Client: My target is an ATPase from Cytophagales, or possibly one domain of it, and my binder is a nanobody.

Target: MENTYPTIVAAVTGIISKNKGVKRSAILVKDNLKELGLDQLDVVDLILAVEKKYHITIPDEVPVETVTDLARFVYTHAAA

Starting nanobody: EVQLVESGGGLVQAGGSLRLSCVASGIILSEHKIAWYRQPPGNERDWVATIVGDEIVYADSVKGRFTVSRDNAKNTLYLQMNSLEPEDTATYYCWDFFNKIWGQGTLVTVSS

The two are predicted to dock like this:
Amino acid sequence: MENTYPTIVAAVTGIISKNKGVKRSAILVKDNLKELGLDQLDVVDLILAVEKKYHITIPDEVPVETVTDLARFVYTHAAA
Amino acid sequence: EVQLVESGGGLVQAGGSLRLSCVASGIILSEHKIAWYRQPPGNERDWVATIVGDEIVYADSVKGRFTVSRDNAKNTLYLQMNSLEPEDTATYYCWDFFNKIWGQGTLVTVSS
């Protein structure tokens, strides 16, 4: 599959679900990472996993508060 | 310009069915995360269902009665509402998470 926005959302959701044991349905509804139970270290780990998967760098100054924020950044910056 | 336009609302008797439509312009619906919300009279908006790609999730209050589908050729999202109850009375909205845009809403009234 290509790097479409839904596939990026699915990948980010999968990483969170695996790493934190949060149900995919809860992640798709809440979107906010702190509301999903991710602390600062969890968010850093998530960002690193995403950077590795998509071969991108997410600058420290980019605020990542929601799955939507992260997925949007990946969608607009990932190589085709 | 991105727009979401809901339609299909109306007056229906309890136990009845209605199908709502959400027509999108300026985006390709199948490439976005979209939700149905509803706002009962005098209350806050409540989440109903979300679709992203082929994945659909429903609120417990509507699970088994409501079905989301998408017609990509028409760039339209549907909400099929069955076994309607007076508690389902609300204005129903589409929400696009990517652009953070609401539609104008379509009113559903379920009479006893």
């Amino acid at each position: 599959m290509e790097n479409t926005y839904p596939t990026i959302v699915a990948a980010v959701t999968g990483i969170i679900s695996k790493n934190k044991g949060v149900k995919r349905s809860a992640i798709l509804v809440k979107d906010n990472l702190k509301e999903l139970g991710l602390d600062q270290l969890d968010v850093v780990d998530l960002i690193l996993a995403v950077e590795k998967k998509y071969h991108i760098t997410i600058p420290d100054e980019v605020p990542v508060e929601t799955v939507t924020d992260l997925a949007r950044f990946v969608y607009t910056h990932a190589a085709a | 310009e991105v727009q979401l336009v809901e339609s299909g609302g109306g007056l229906v008797q309890a136990g009845g069915s209605l199908r709502l439509s959400c027509v999108a312009s300026g985006i390709i619906l199948s490439e976005h995360k979209i939700a149905w919300y509803r706002q009962p009279p005098g209350n806050e908006r409540d989440w109903v269902a979300t679709i992203v790609g082929d994945e659909i999730v429903y609120a417990d209050s509507v699970k088994g009665r409501f079905t989301v589908s998408r017609d990509n050729a028409k760039n339209t999202l549907y909400l099929q509402m069955n076994s309607l109850e007076p508690e389902d009375t609300a204005t129903y909205y589409c929400w696009d998470f990517f652009n953070k845009i609401w539609g104008q809403g379509t009113l559903v009234t379920v009479s006893s």

What is the site like?

Consultant: It is mostly helical. The structures and outcomes here all come from prediction, with no binding measurements behind them. Numbering runs sequentially along each chain, without an antibody scheme. The nanobody's CDR1 loop reaches target L28 and D31, CDR2 lies against target P6, V9, R24, S25 and L28, and CDR3 meets target Y5, R72 and Y75.

Client: Binder E31, in CDR1, grazes target Y5, P6 and Y75. Does E31→W make this a better binder?

Consultant: No, it is predicted to be a worse one. The model cannot place it reliably, so no contacts explain why.

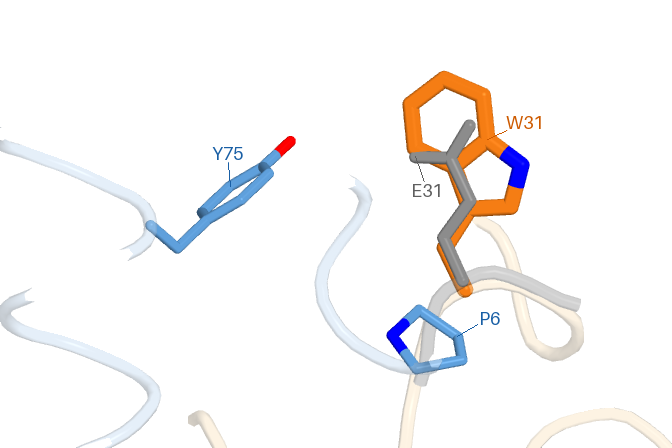
E31→W near target P6 and Y75, with the old side chain gray, the new one orange and target residues blue. Only one of the repeated predictions is pictured each time, with dashes for its possible hydrogen bonds; a bond that most other predictions lack is treated as absent in the text.

Client: Neighboring H32 brushes target Y5 and P6. Rate H32→Q: helps, hurts, or neutral?

Consultant: It helps in the prediction and joins the running best. Glutamine makes the same faint contacts, leaving the gain unexplained.

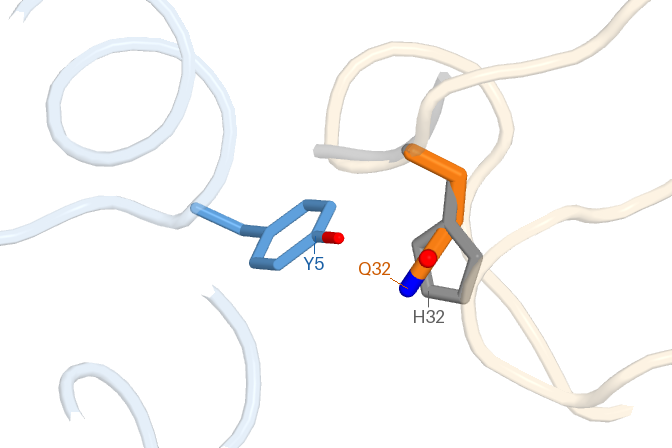
H32→Q beside target Y5.

Client: G53, in CDR2, hardly reaches target P6. True or false: relative to the running best, G53→Y would favor binding.

Consultant: False; it is expected to disfavor binding strongly. No dependable arrangement emerges. The ring may be too bulky here.

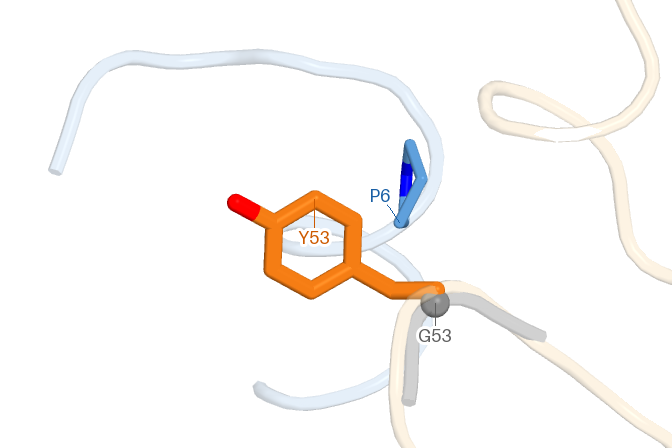
G53→Y beside target P6.

Client: Does G53→L, at that same glycine near target P6, make a better binder?

Consultant: No, a worse one as modelled, so glycine stays. Leucine rests against P6, but perhaps that does not repay the loss of glycine's flexibility in this loop.

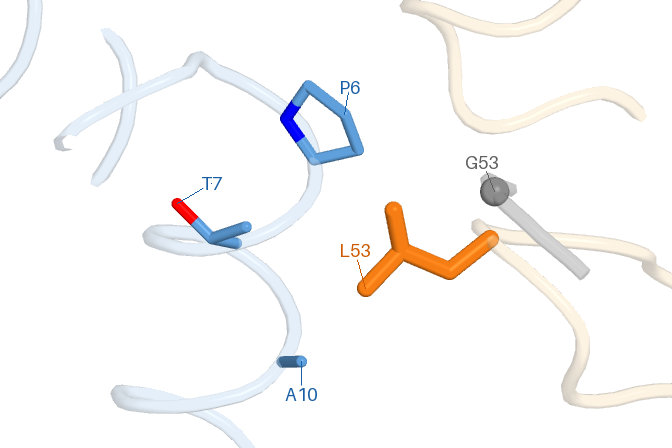
G53→L with target P6, T7 and A10.

Client: K33, in CDR1, lies against target L28, hydrogen-bonds to its backbone and forms a salt bridge with target D31. How do you rate K33→R?

Consultant: It hurts predicted binding. Arginine keeps the bridge, touches target V9 and hydrogen-bonds to target T68, but gives up both L28 contacts. Its broader tip probably fits less well.

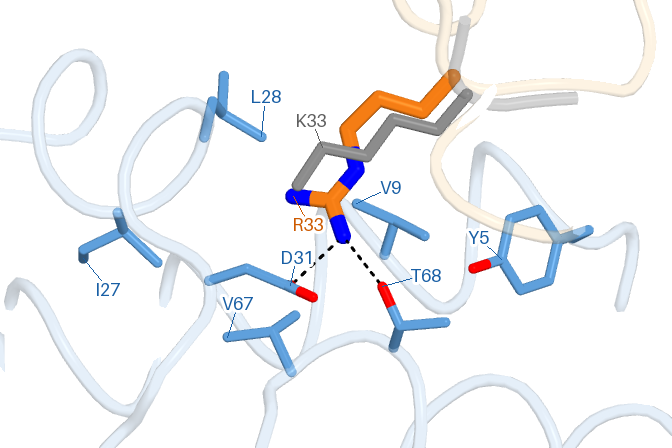
K33→R among target V9, L28, D31 and T68.

Client: True or false: K33→I, replacing that same partner of target L28 and D31, would favor binding.

Consultant: False; computed binding is far worse, with no trustworthy placement. Isoleucine's side chain can supply neither the salt bridge nor the hydrogen bond, which likely matters.

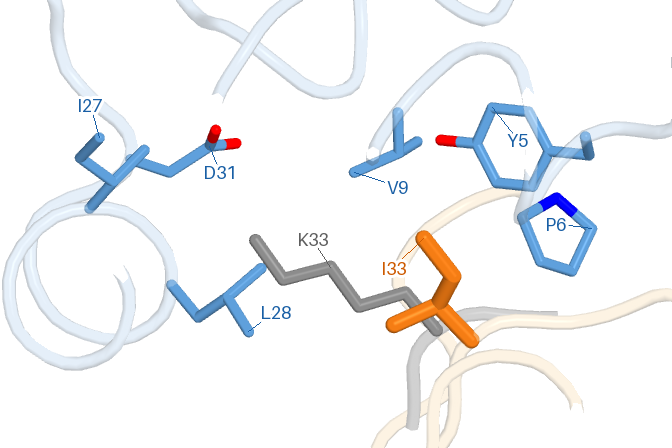
K33→I with target residues including L28 and D31.

Client: F97, in CDR3, leans on target D31. Does F97→V improve the binder?

Consultant: No, the prediction is far worse and the docking uncertain. Valine may be too short to fill the ring's space.

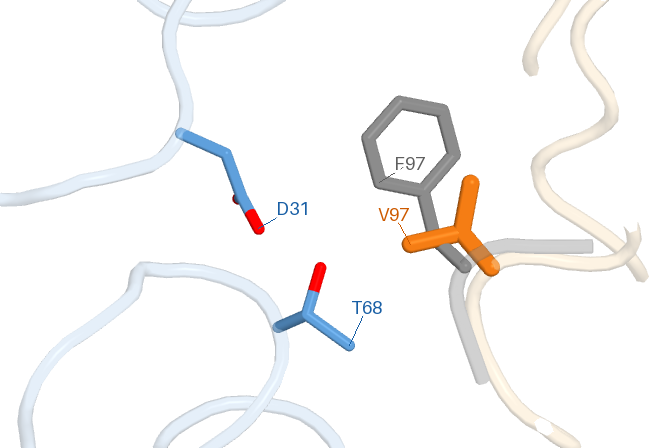
F97→V with target D31 and T68.

Client: Rate F97→Y, at the same ring against target D31: helps, hurts, or neutral?

Consultant: It helps, by the model, and is carried forward. Tyrosine keeps the D31 contact. Its hydroxyl may suit the polar surroundings, though no new bond appears at this stage.

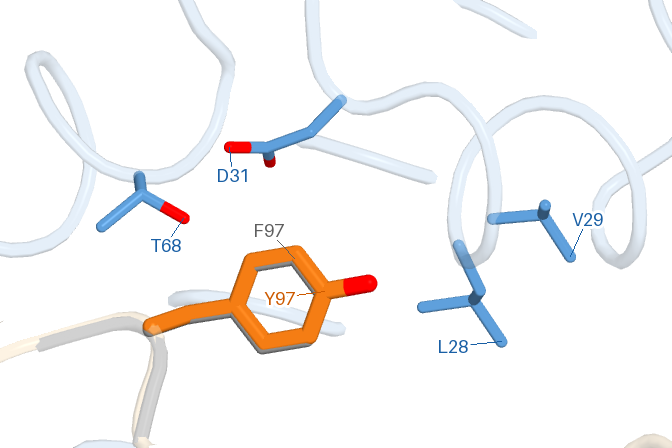
F97→Y with target L28, V29, D31 and T68.

Client: In CDR2, V52 contacts target P6, V9 and L28, while G53 skims P6. True or false: V52→L together with G53→L would favor binding.

Consultant: True in the prediction, and both enter the running best. L52 adds target A10 to valine's contacts, and L53 covers target P6 and T7. Binder E55 now also rests on target R24, and binder Y97 hydrogen-bonds to the target's L28 backbone. Binder F98 loses target Y75, while binder K100 no longer sits near the like-charged target R72.

G53→L alone hurts in the earlier design, so its value may depend on its neighbors. V52→L is never tried alone, so the credit belongs to the pair.

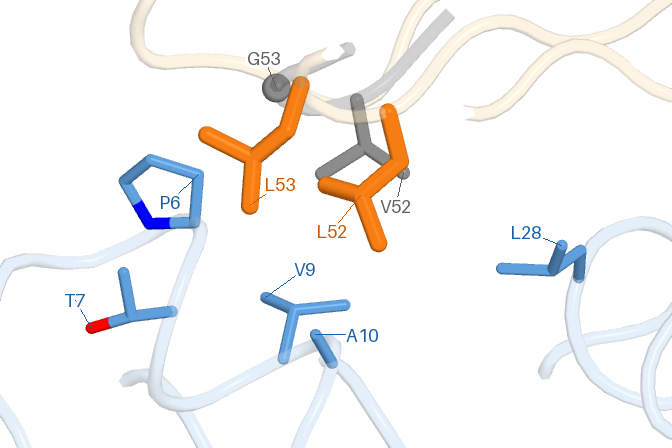
V52→L and G53→L against target P6, T7, V9, A10 and L28.

Client: Binder K33 still engages target L28 and D31. Does K33→Q make a better binder?

Consultant: No, a far worse one is predicted. Glutamine retains the backbone hydrogen bond but loses the salt bridge and the L28 packing. Binder L52 also leaves target L28, and binder L53 leaves target T7. Binder K100 gains a salt bridge to target D69 but approaches target R72 again. The hydrogen bond alone seems insufficient at position 33.

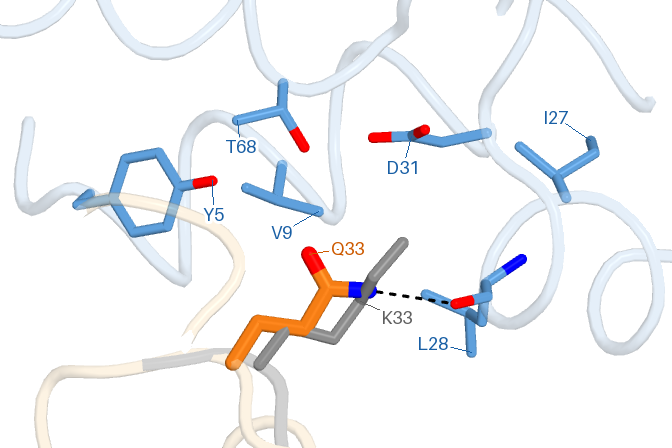
K33→Q with target residues including L28 and D31.

Client: V57, in CDR2, sits on target S25 and L28, and K33 holds target L28 and D31. How do you rate K33→R with V57→R?

Consultant: The pair hurts computed binding badly. R33 bonds to the target's L28 backbone, D31 and T68, and R57 keeps valine's contacts. However, position 33 loses its L28 packing, and binder L53 loses target T7. Extra positive charge near target R24 might contribute, but neither mutation's share is clear.

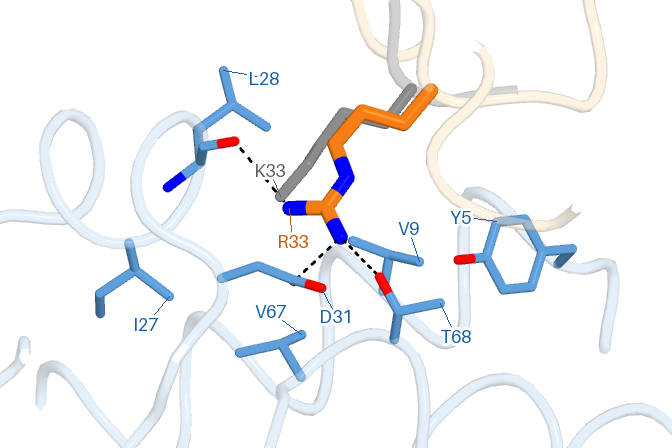
K33→R with target residues including L28, D31 and T68.

Client: Binder L53 covers target P6 and T7. True or false: L53→M would favor binding over the running best.

Consultant: False; it is expected to disfavor binding. Methionine keeps only P6, and binder L52 loses target L28. Leucine's forked end may span this patch better.

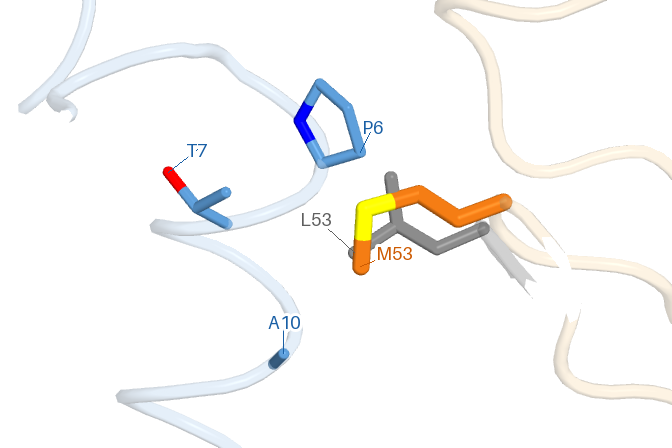
L53→M with target P6, T7 and A10.

Client: Binder L52 nestles among target P6, V9, A10 and L28. Does L52→F make a better binder?

Consultant: No, a far worse one as modelled. Phenylalanine keeps all but A10. Binder L53 loses target T7, binder E55 its packing against target R24, and binder Y97 its backbone bond, while binder K100 nears target R72. New contacts from binder K33 to the target's I27 backbone and from binder V57 to target V29 do not compensate. The ring probably shifts the whole interface.

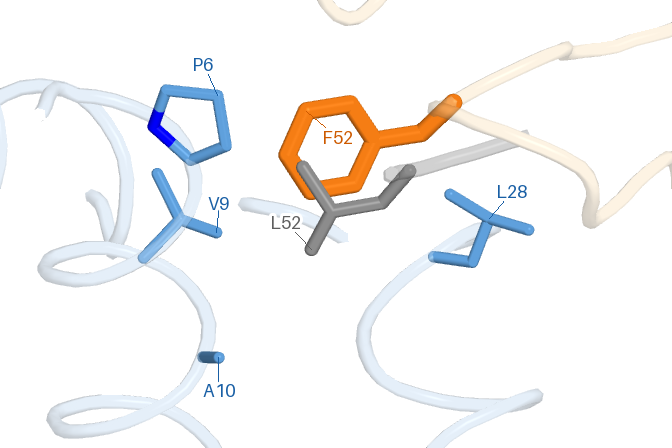
L52→F with target P6, V9, A10 and L28.

Client: Binder Q32 just reaches target Y5. Rate Q32→R: helps, hurts, or neutral?

Consultant: It is about neutral in the prediction, so glutamine stays. Arginine lies more fully on Y5, but binder L53 loses target T7 and binder Y97 its bond to target L28. These changes may cancel.

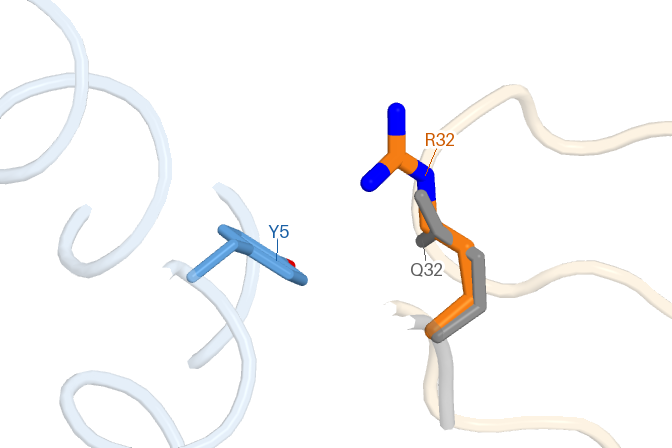
Q32→R beside target Y5.

Client: Binder E31 grazes target Y5 and P6, and binder L52 contacts target P6, V9, A10 and L28. True or false: E31→T with L52→T would favor binding.

Consultant: False; predicted binding falls sharply, and the complex has no reliable geometry. A small polar residue at 52 plausibly suits that hydrophobic patch poorly, but the two effects cannot be separated.

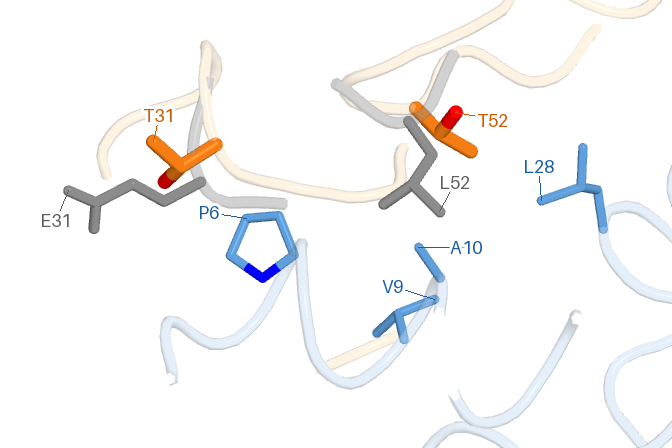
L52→T and E31→T with target P6, V9, A10 and L28.

Client: F98, in CDR3, lies on target Y5 and R72, with a backbone hydrogen bond to R72. Does F98→L make a better binder?

Consultant: Yes, it is predicted to, and it joins the running best. Leucine preserves the same contacts, so they do not explain the gain, though a ring seems unnecessary here.

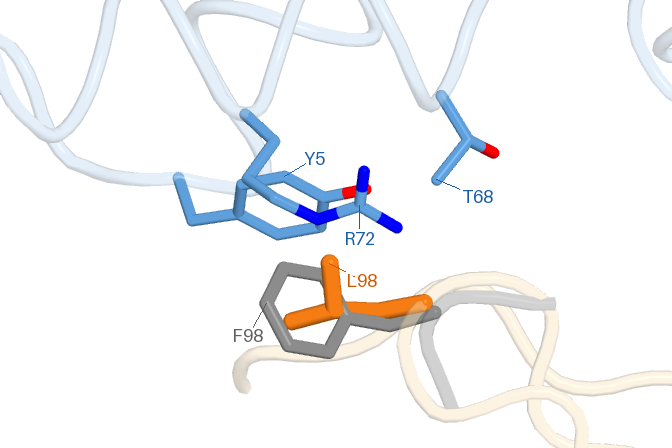
F98→L with target Y5, T68 and R72.

Client: Binder L53 still covers target P6 and T7. How do you rate L53→I?

Consultant: It hurts modelled binding, so leucine stays. Isoleucine holds P6 but loses T7, perhaps because it branches closer to the backbone.

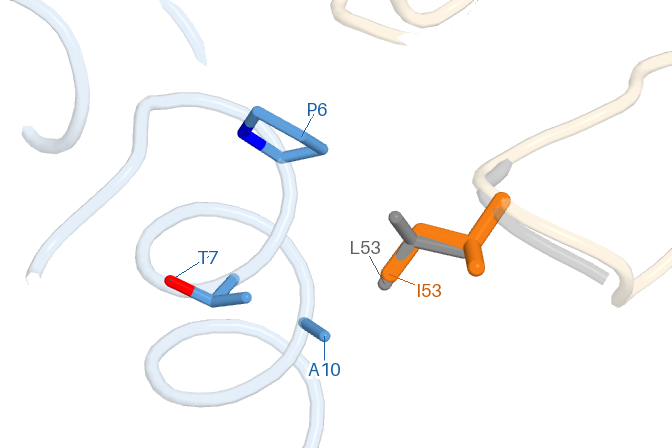
L53→I with target P6, T7 and A10.

Client: Which design is best overall?

Consultant: The one carrying H32→Q, V52→L, G53→L, F97→Y and F98→L. It is predicted to bind far better than the start, with a confidently modelled interface.

Its sequence: EVQLVESGGGLVQAGGSLRLSCVASGIILSEQKIAWYRQPPGNERDWVATILLDEIVYADSVKGRFTVSRDNAKNTLYLQMNSLEPEDTATYYCWDYLNKIWGQGTLVTVSS

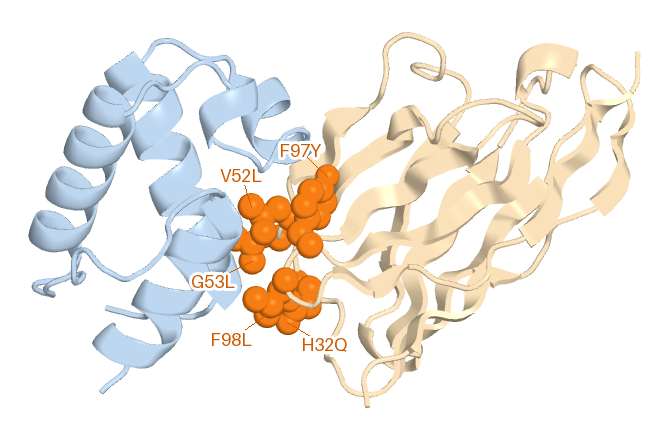
The whole final complex, with the target pale blue, the binder pale orange and side chains that differ from the start as orange spheres.

Client: What does this target want from a binder?

Consultant: The predictions favor lysine at binder position 33, which combines a salt bridge to target D31 with packing and a backbone hydrogen bond at target L28. They favor leucines together at 52 and 53, covering target P6, T7, V9, A10 and L28. In CDR3, they favor leucine at 98, against target Y5 and R72, and tyrosine at 97, which rests on target D31 and in the final model hydrogen-bonds to the target's V29 backbone.

Binder W47 on target V29, binder E55 paired with target R24, and binder V57 on target S25 and L28 complete the interface, though none is varied alone.

The predictions argue against replacing binder K33, even with arginine, and against valine at 97, tryptophan at 31, phenylalanine at 52 and tyrosine at 53. Even methionine and isoleucine fall short of leucine at 53, suggesting that this surface needs a matching shape as well as a hydrophobic side chain.